# Minibinder substitutions against the B5 domain of phenylalanine–tRNA ligase

The target is the B5 domain of the phenylalanine–tRNA ligase beta subunit from *Parasynechococcus marenigrum*.

Target sequence: ADASSVLLRRNALHQLLGPIEDEEGSSDLADAVVEQCLTALGSELSPSDEGWNVIAPPSRRLDLAREIDLIEEVARLVGFDRFGA

Starting binder sequence: RRRVRSIFDARARTLTFLNLPEPIKRLRGFKNGNVYRFFGPTDDYLFLYIFVVRGGRVDVKVRFVDLDTTNLVPTRVRPRRLSDDTFEVEVELD

Folding the sequences together gives this model.
Amino acid sequence: ADASSVLLRRNALHQLLGPIEDEEGSSDLADAVVEQCLTALGSELSPSDEGWNVIAPPSRRLDLAREIDLIEEVARLVGFDRFGA
Amino acid sequence: RRRVRSIFDARARTLTFLNLPEPIKRLRGFKNGNVYRFFGPTDDYLFLYIFVVRGGRVDVKVRFVDLDTTNLVPTRVRPRRLSDDTFEVEVELD
């Protein structure tokens, strides 16, 4: 497998982070928002059945090497406090 | 059955595992107000520990995602206060 590509699974992200909690209620983080976050990090994305294959920019490949790194970074960009506790 | 034991230190913002391998032995967390979050993988699963600290007590939520769709689910989470800022946490996985 290509060592520079990491699969970010949609279901793993939602199961781990839980829904966004706001004034109108709770809902899963939208795919478009996840894509915006990963793109803002400089990553290249290609869709897959399970979510996204993500290639981090060269400057981030050591610290965005695993699925958990991507999940944490998405949560950080969205704002941890927007997810219910 | 597995039991995962750890120590949460609210002042240091660390989660230290007592019975996991060294690469995951100690995590530094994120603090937002009175809520602390710790992310990590093991060989078998992804996890998120969430601590909500209220006046010397802590509420703990733990989420796990199996890497190979196994059946490991947190069935019991038991915090125990050790000092003003530290808590031992035992998580039972089934």
């Amino acid at each position: 497998a290509d060592a520079s590509s990491v699969l970010l699974r949609r279901n793993a992200l939602h199961q781990l982070l839980g829904p966004i909690e706001d004034e109108e209620g709770s809902s899963d983080l939208a795919d478009a928002v996840v894509e915006q976050c990963l793109t803002a990090l400089g990553s290249e994305l290609s869709p897959s059945d399970e979510g996204w294959n993500v290639i981090a920019p060269p400057s981030r490949r050591l610290d965005l090497a695993r699925e958990i790194d991507l999940i944490e970074e998405v949560a950080r960009l969205v704002g941890f406090d927007r997810f219910g506790a | 059955r597995r039991r995962v034991r750890s120590i949460f230190d609210a002042r240091a913002r660390t989660l230290t595992f007592l019975n996991l391998p060294e690469p995951i032995k100690r995590l530094r967390g994120f603090k937002n107000g009175n809520v602390y979050r710790f992310f990590g993988p093991t060989d078998d699963y992804l996890f998120l520990y969430i601590f909500v600290v209220r006046g010397g007590r802590v509420d703990v939520k733990v989420r796990f995602v199996d890497l190979d769709t196994t059946n490991l689910v947190p069935t019991r989470v038991r915090p125990r206060r050790l000092s003003d800022d530290t808590f031992e946490v035992e998580v039972e996985l089934d």

All structures and binding effects described here are computed predictions, and none has been measured.

## Binder strands 4 and 6 and the adjoining loop

The first candidate, p.Phe64Arg, replaces a strand 6 residue that grazes target Gln15. With this substitution, the modelled complex appears far less stable than the starting design, which remains the baseline. No reliable binding mode emerges, and the marginal original contact does not explain so large a loss.

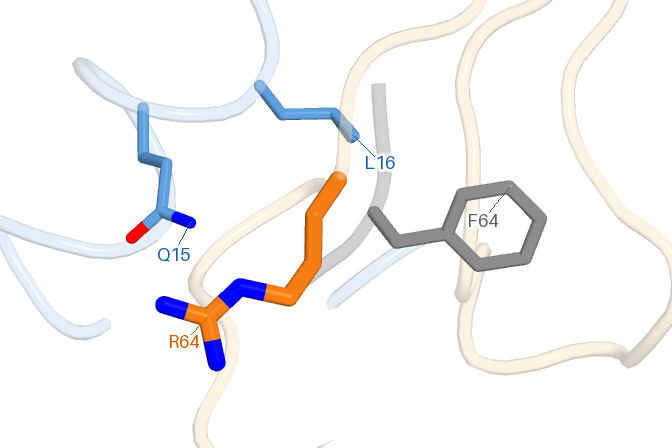
Binder p.Phe64Arg overlaid on the baseline pose near target Gln15 and Leu16, with the old side chain gray, the new one orange and target residues blue. These views use one predicted model apiece and draw its polar contacts as dashes; the text counts only contacts that most of the models share.

In p.Gly40Tyr + p.Leu67Lys, the original strand 4 glycine brushes target Ile68 and the loop leucine brushes target Arg9. The variant is predicted to bind far better and becomes the baseline. Tyr40 remains peripheral, while the Lys67 backbone hydrogen-bonds to target Arg9. Binder Leu46 gains contact with target Leu16, binder Arg63 trades a backbone partner, target Leu17, for Gln15, and binder Lys61 loses its bond to target Ala85. A better-seated loop may contribute, but neither substitution is tested alone.

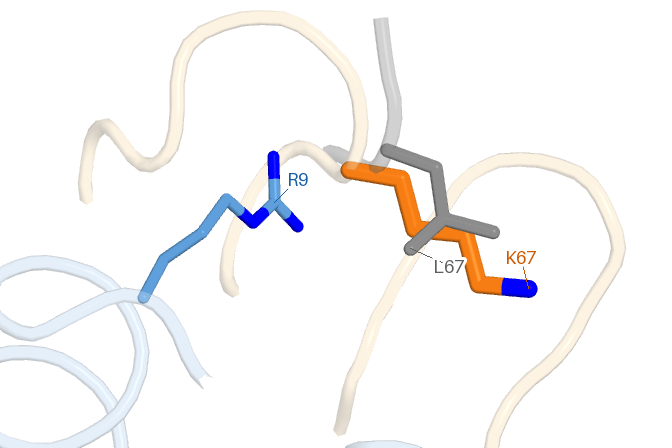
Binder p.Leu67Lys beside target Arg9.

On strand 6, p.Arg63Thr replaces an arginine that hydrogen-bonds to the backbone of target Gln15 and Leu16 and rests against the latter. The prediction is that this leaves the binder holding far less tightly, with no dependable pose. Threonine is probably too short to reach those backbone groups.

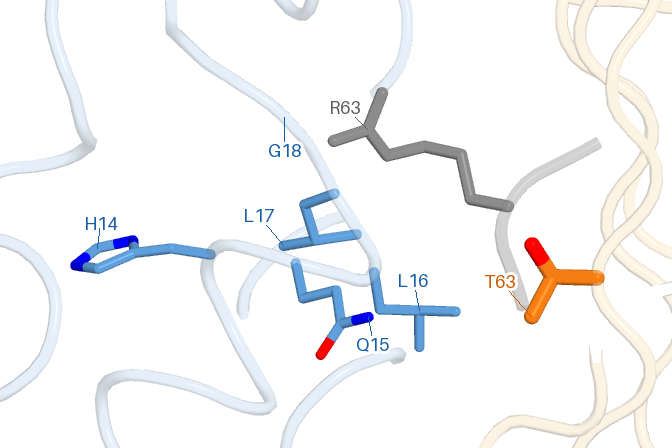
Binder p.Arg63Thr with target residues His14 through Gly18.

On strand 4, p.Arg37Glu alters a residue that lies against target Phe80 and hydrogen-bonds to its backbone. Predicted affinity is severely compromised, and the binder cannot be placed with confidence. Glutamate cannot donate a hydrogen bond to a backbone carbonyl, and nearby target Asp81 may repel it.

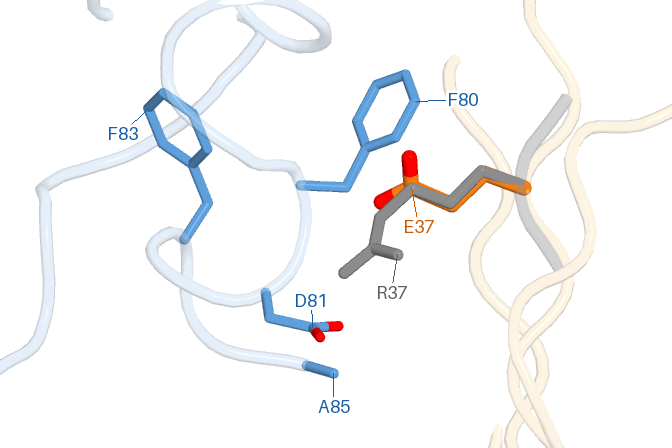
Binder p.Arg37Glu overlaid on the baseline pose near target Phe80, Asp81 and Phe83.

The candidate p.Thr70Asp + p.Val73Pro changes the loop after strand 6. Binder Thr70 contacts target Arg9, Asn11 and Ala12, hydrogen-bonding to Asn11 through both side chain and backbone, whereas Val73 has no persistent contact. Against the baseline, computed binding is weaker. Asp70 only skims target Gln15, and Pro73 remains unengaged. Loss of the threonine's contacts is a plausible cause, although proline could also distort the loop.

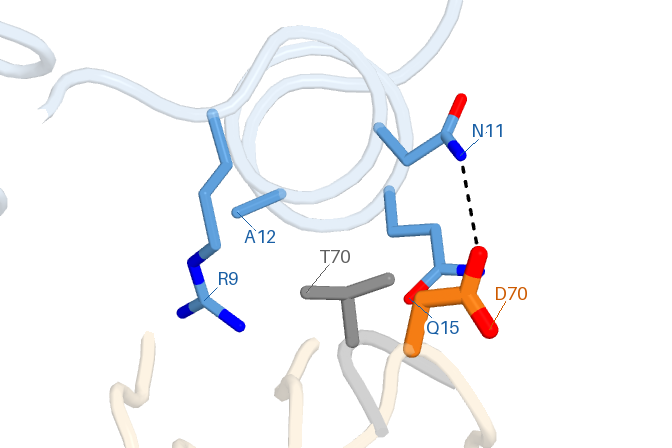
Binder p.Thr70Asp with target Arg9, Asn11, Ala12 and Gln15.

## Binder strands 3, 5 and 6 and accompanying loop positions

The substitution p.Lys61Ile replaces a strand 6 lysine that just reaches target Ala85. The modelled complex appears far less stable than the baseline. Ile61 makes no lasting contact and the binder shifts: its Arg37 leaves target Phe80 for the Leu17 backbone, and its Asn32 engages target Asp81. The lysine may help position the sheet more than its light contact suggests.

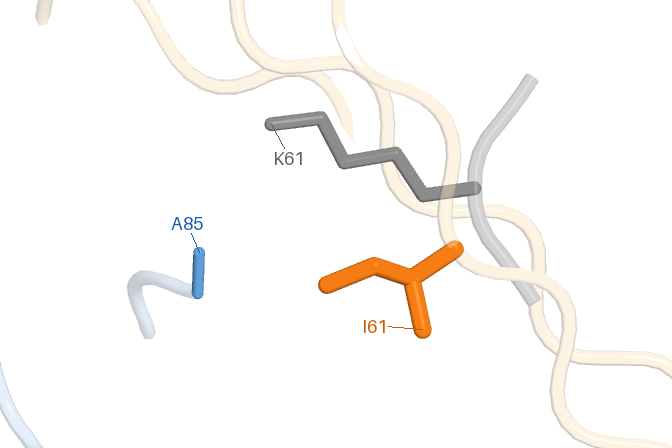
Binder p.Lys61Ile beside target Ala85.

The candidate p.Asn32Asp + p.Leu46Gln + p.Val89Phe spans strands 3, 5 and 8. Binder Asn32 grazes target Asp81, Leu46 sits against target Leu16 and Ile68, and Val89 has no regular partner. The variant is predicted to bind far worse. Gln46 hydrogen-bonds to target Glu67 and the Ile68 backbone, Asp32 presses against target Asp81, and Phe89 stays out of contact. The new bonds may not repay the loss of hydrophobic packing and the meeting of like charges, though these effects cannot be separated.

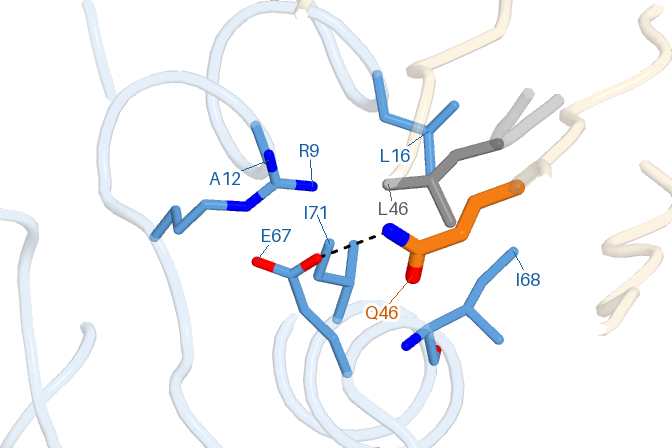
Binder p.Leu46Gln among target residues including Leu16, Glu67 and Ile68.

On strand 3, p.Phe30His replaces a ring that leans on target Arg76 and Phe80. This is expected to leave the binder holding more tightly, and the candidate becomes the baseline. His30 keeps the Phe80 contact while packing against and hydrogen-bonding to target Glu72. Histidine probably suits this site by offering both a flat ring for the phenylalanine and a polar partner for the helix's carboxylate.

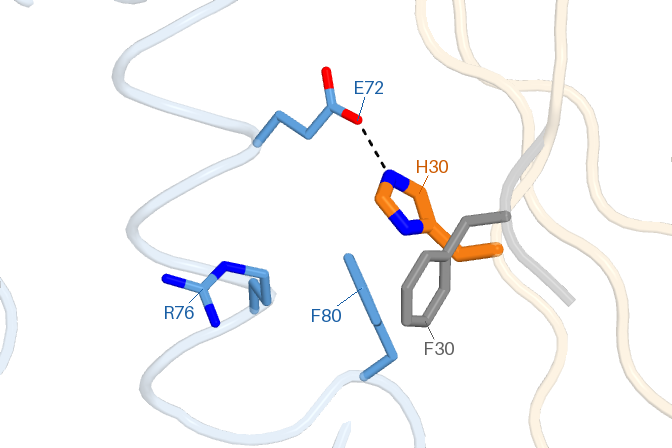
Binder p.Phe30His with target Glu72, Arg76 and Phe80.

In p.Ile50Val + p.Thr70Asp + p.Asn71Asp, the original strand 5 isoleucine contacts target Ala85, the threonine bonds to target Asn11, and the asparagine brushes target Gln15. Predicted affinity falls sharply, and no credible pose remains. This agrees with the earlier p.Thr70Asp candidate, although a second acidic residue and a shorter side chain at position 50 may also matter.

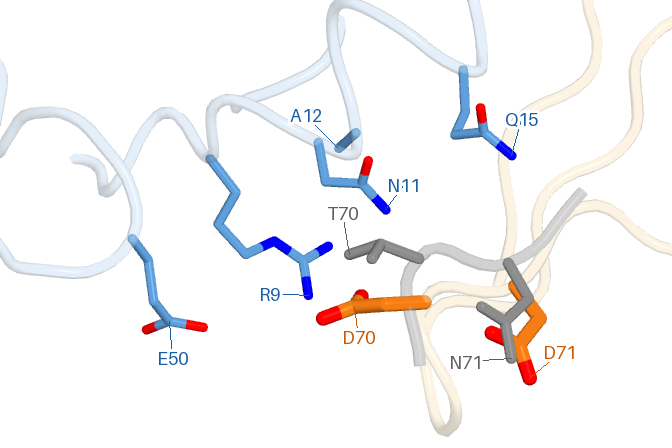
Binder p.Thr70Asp + p.Asn71Asp overlaid on the baseline pose near target Arg9, Asn11, Ala12 and Gln15.

The candidate p.Asn32Asp + p.Lys61Arg + p.Thr70Asp alters residues that respectively graze target Phe80, rest on Ala85 and bond to Asn11. Relative to the baseline, computed binding is far weaker, and the binder's placement is uncertain. Both aspartates appear in earlier unfavorable candidates, so this says little about arginine at position 61.

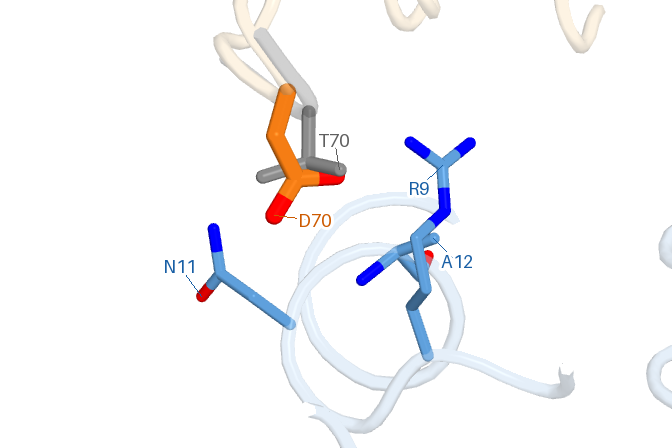
Binder p.Thr70Asp overlaid on the baseline pose near target Arg9, Asn11 and Ala12.

The pair p.His30Met + p.Lys67Tyr replaces the histidine at target Glu72 and Phe80 and the lysine whose backbone bonds to target Arg9. The modelled complex appears far less stable than the baseline. Met30 retains only Phe80, Tyr67 lies against Arg9 without the bond, and binder Thr70 loses its hydrogen bonds to target Asn11. The loss of polar anchoring in both regions probably contributes.

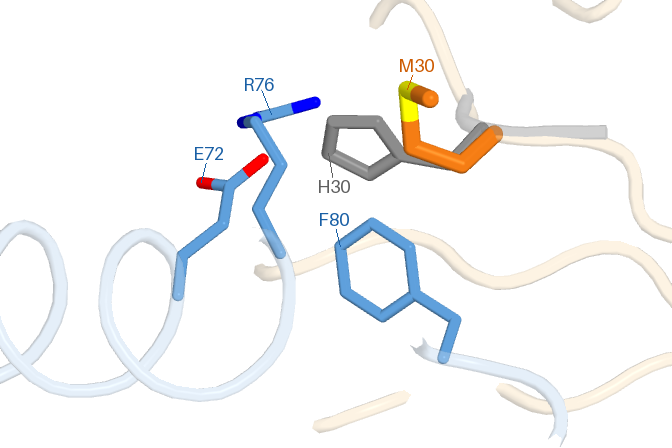
Binder p.His30Met with target Glu72, Arg76 and Phe80.

## The center of the binder sheet and its periphery

In p.Phe39His + p.Leu46Ala + p.Arg63Val, the original strand 4 phenylalanine nests among target Leu16, Leu17, Ile68, Glu72 and Phe80, all in helices. Binder Leu46 shares Leu16 and Ile68, and Arg63 bonds to the backbone of target Gln15 and Leu16. The variant is predicted to bind far worse, with no well-defined pose. It likely loses hydrophobic packing and backbone recognition together.

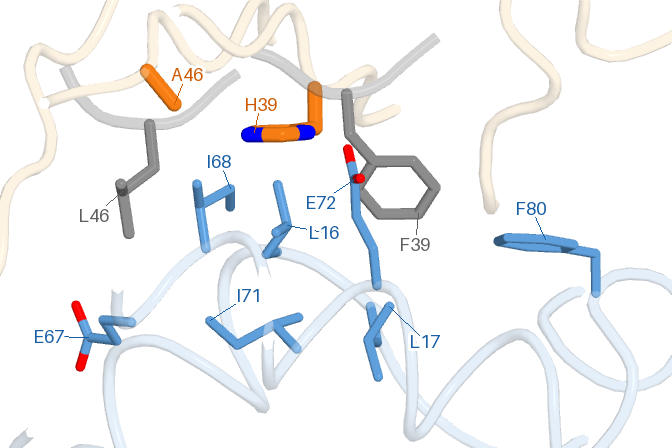
Binder p.Phe39His + p.Leu46Ala among target residues including Leu16, Leu17, Ile68 and Phe80.

The candidate p.Lys31Val + p.Asn71Asp changes a strand 3 lysine without persistent contacts and the loop asparagine that skims target Gln15. It is expected to leave the binder holding far less tightly, and no reliable pose is found. The original contacts do not explain this result.

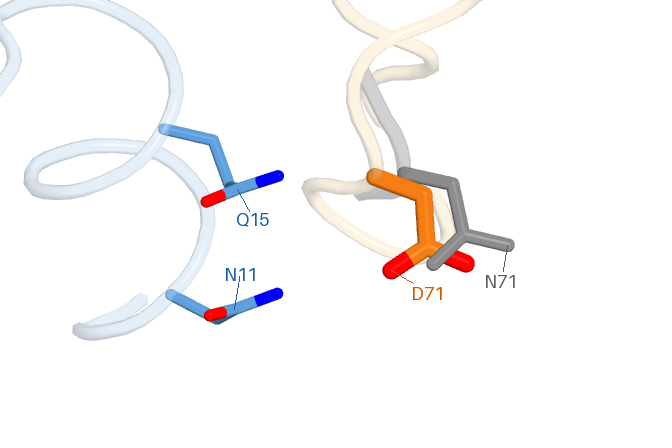
Binder p.Asn71Asp overlaid on the baseline pose near target Asn11 and Gln15.

The pair p.Phe39His + p.Lys67Asp replaces the central phenylalanine and the loop lysine bonded to target Arg9. Predicted affinity is severely compromised, and the binding mode is unresolved. Histidine may be too small and polar for the mostly hydrophobic site, but the loop's charge reversal could contribute too.

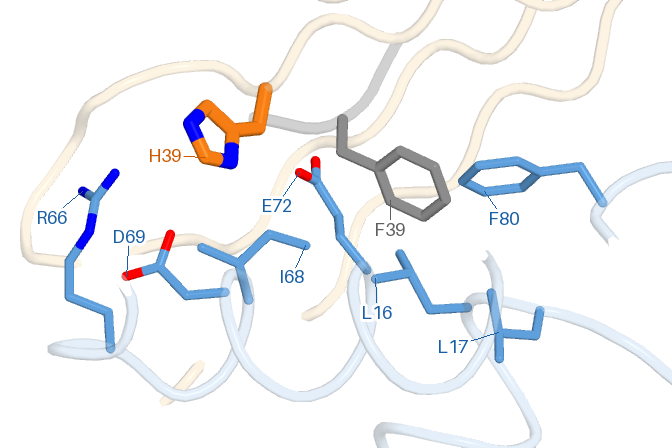
Binder p.Phe39His with target residues including Leu16, Leu17, Ile68, Glu72 and Phe80.

In p.Phe39His + p.Asp68Asn, the same central substitution accompanies a change to a loop aspartate that brushes target Arg9. The modelled complex appears far less stable than the baseline. The binder moves, leaving His39 with only target Phe80, while Asn68 bonds to target Arg66 and binder His30 loses target Glu72. The recurring losses point to a need for phenylalanine at position 39, although p.Phe39His is never isolated.

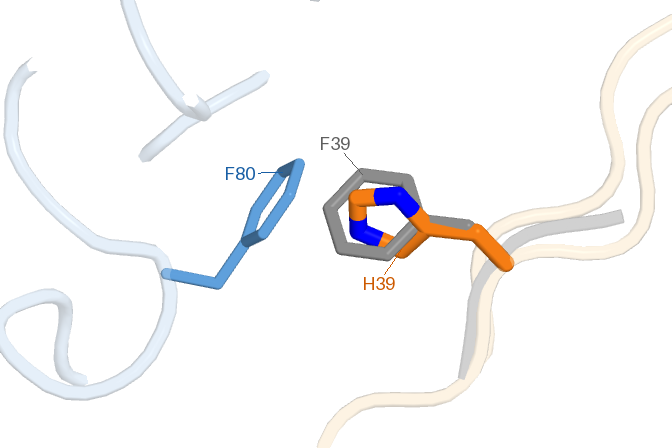
Binder p.Phe39His beside target Phe80, with the baseline binder overlaid on the new pose.

## Positions around target Arg66 and Asp81

The candidate p.Tyr40Gly + p.Pro41Asp + p.Asn71Tyr alters strand 4 and the loop. Binder Tyr40 grazes target Ile68, Pro41 rests on target Arg66 and Ile68, and Asn71 skims target Gln15. Carrying these substitutions, the modelled complex appears more stable, and the candidate becomes the baseline. Asp41 forms a salt bridge with Arg66 and keeps the Ile68 contact, while Gly40 and Tyr71 only brush target Ile68 and Asn11, respectively. Binder Lys25 and Arg26 also reach Arg66, although some contacts with target Leu16 lapse. Charge pairing is a plausible reason for the gain, but no substitution can be credited alone.

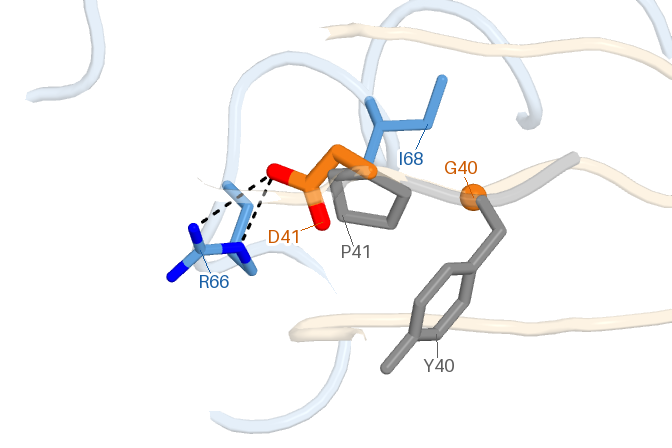
Binder p.Tyr40Gly + p.Pro41Asp with target Arg66 and Ile68.

The pair p.Arg37Lys + p.Asp41Ala replaces the arginine that engages target Phe80 and now pairs with Asp81, together with the aspartate paired with target Arg66. The variant is predicted to bind worse. Lys37 preserves the Phe80 interactions and Ala41 still meets target Ile68, but both salt bridges disappear, and binder Arg26 lies close to the like-charged Arg66. Poorer charge complementarity is the likely cause.

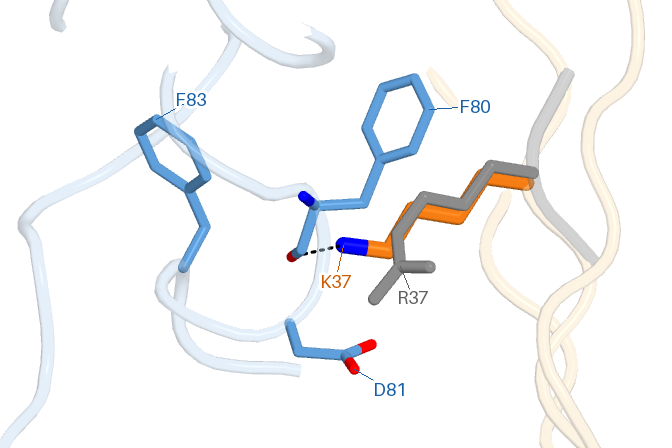
Binder p.Arg37Lys with target Phe80, Asp81 and Phe83.

In p.Asn32Arg + p.Val89Ile, the original asparagine just reaches target Phe80 and the valine has no lasting contact. The binder is expected to hold about as tightly as before, and the baseline is retained. Arg32 forms a salt bridge with target Asp81, while Ile89 remains unengaged. The bridge may add little because binder Arg37 already pairs with that aspartate.

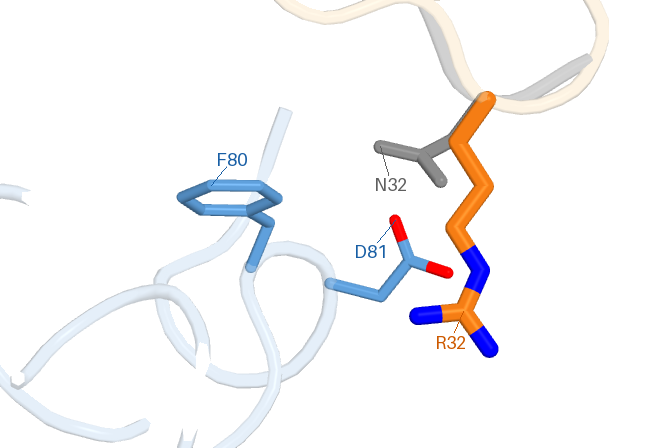
Binder p.Asn32Arg with target Phe80 and Asp81.

The candidate p.Arg37Tyr + p.Asp41Leu + p.Arg63Lys replaces the salt-bridge partners of target Asp81 and Arg66 and the arginine bonded to the target Gln15 backbone. Predicted affinity is compromised. Tyr37 keeps the interactions with target Phe80, Leu41 contacts target Arg66 and Ile68, and Lys63 rests on target Leu16. Both salt bridges and the Gln15 bond are absent, suggesting that packing alone does not replace them.

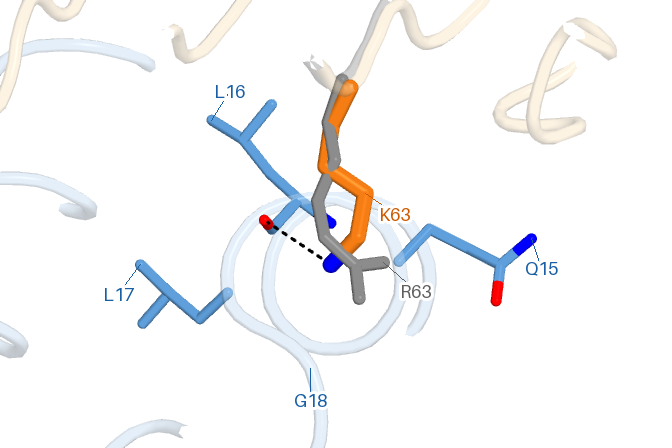
Binder p.Arg63Lys with target Gln15, Leu16, Leu17 and Gly18.

## The whole interface

The best design overall carries p.Phe30His + p.Pro41Asp + p.Leu67Lys + p.Asn71Tyr, with position 40 back at glycine. It is predicted to bind far better than the starting design, through a confidently modelled interface.

Final binder sequence: RRRVRSIFDARARTLTFLNLPEPIKRLRGHKNGNVYRFFGDTDDYLFLYIFVVRGGRVDVKVRFVDKDTTYLVPTRVRPRRLSDDTFEVEVELD

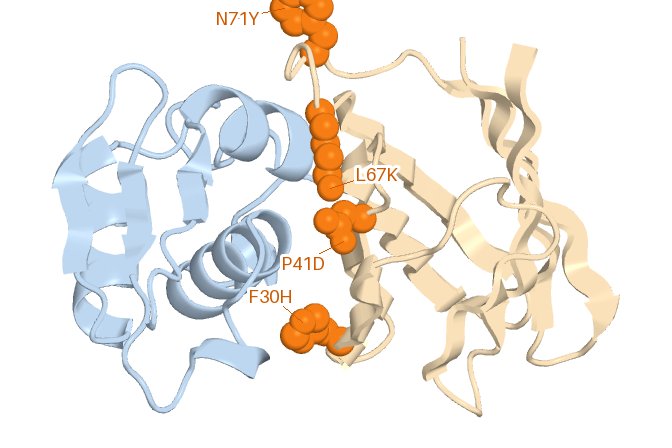
The final complex, with the target pale blue, the binder pale orange and side chains that differ from the start shown as orange spheres.

The predictions favor a hydrophobic center, with binder Phe39, Leu46 and Leu48 together covering target Leu16, Leu17, Ile68 and Phe80. Around it, they favor long, positively charged donors that reach the target backbone: binder Arg37, Lys61 and Arg63, each supported by a single substitution. Position 30 does best with histidine, a ring that can also hydrogen-bond to target Glu72. Evidence from combined substitutions further supports binder Asp41 opposite target Arg66, and a loop that holds Lys67 and Thr70 against target Arg9 and Asn11.

The predictions disfavor an acidic residue at binder position 37 and short, branched side chains at 61 or 63. Less directly, they argue against smaller or more polar residues at 39 and 46 and against aspartate at 32, 67, 70 or 71. An added hydrogen bond or salt bridge does not guarantee better predicted binding, and appears most useful when it serves an unmet target charge while preserving the central packing.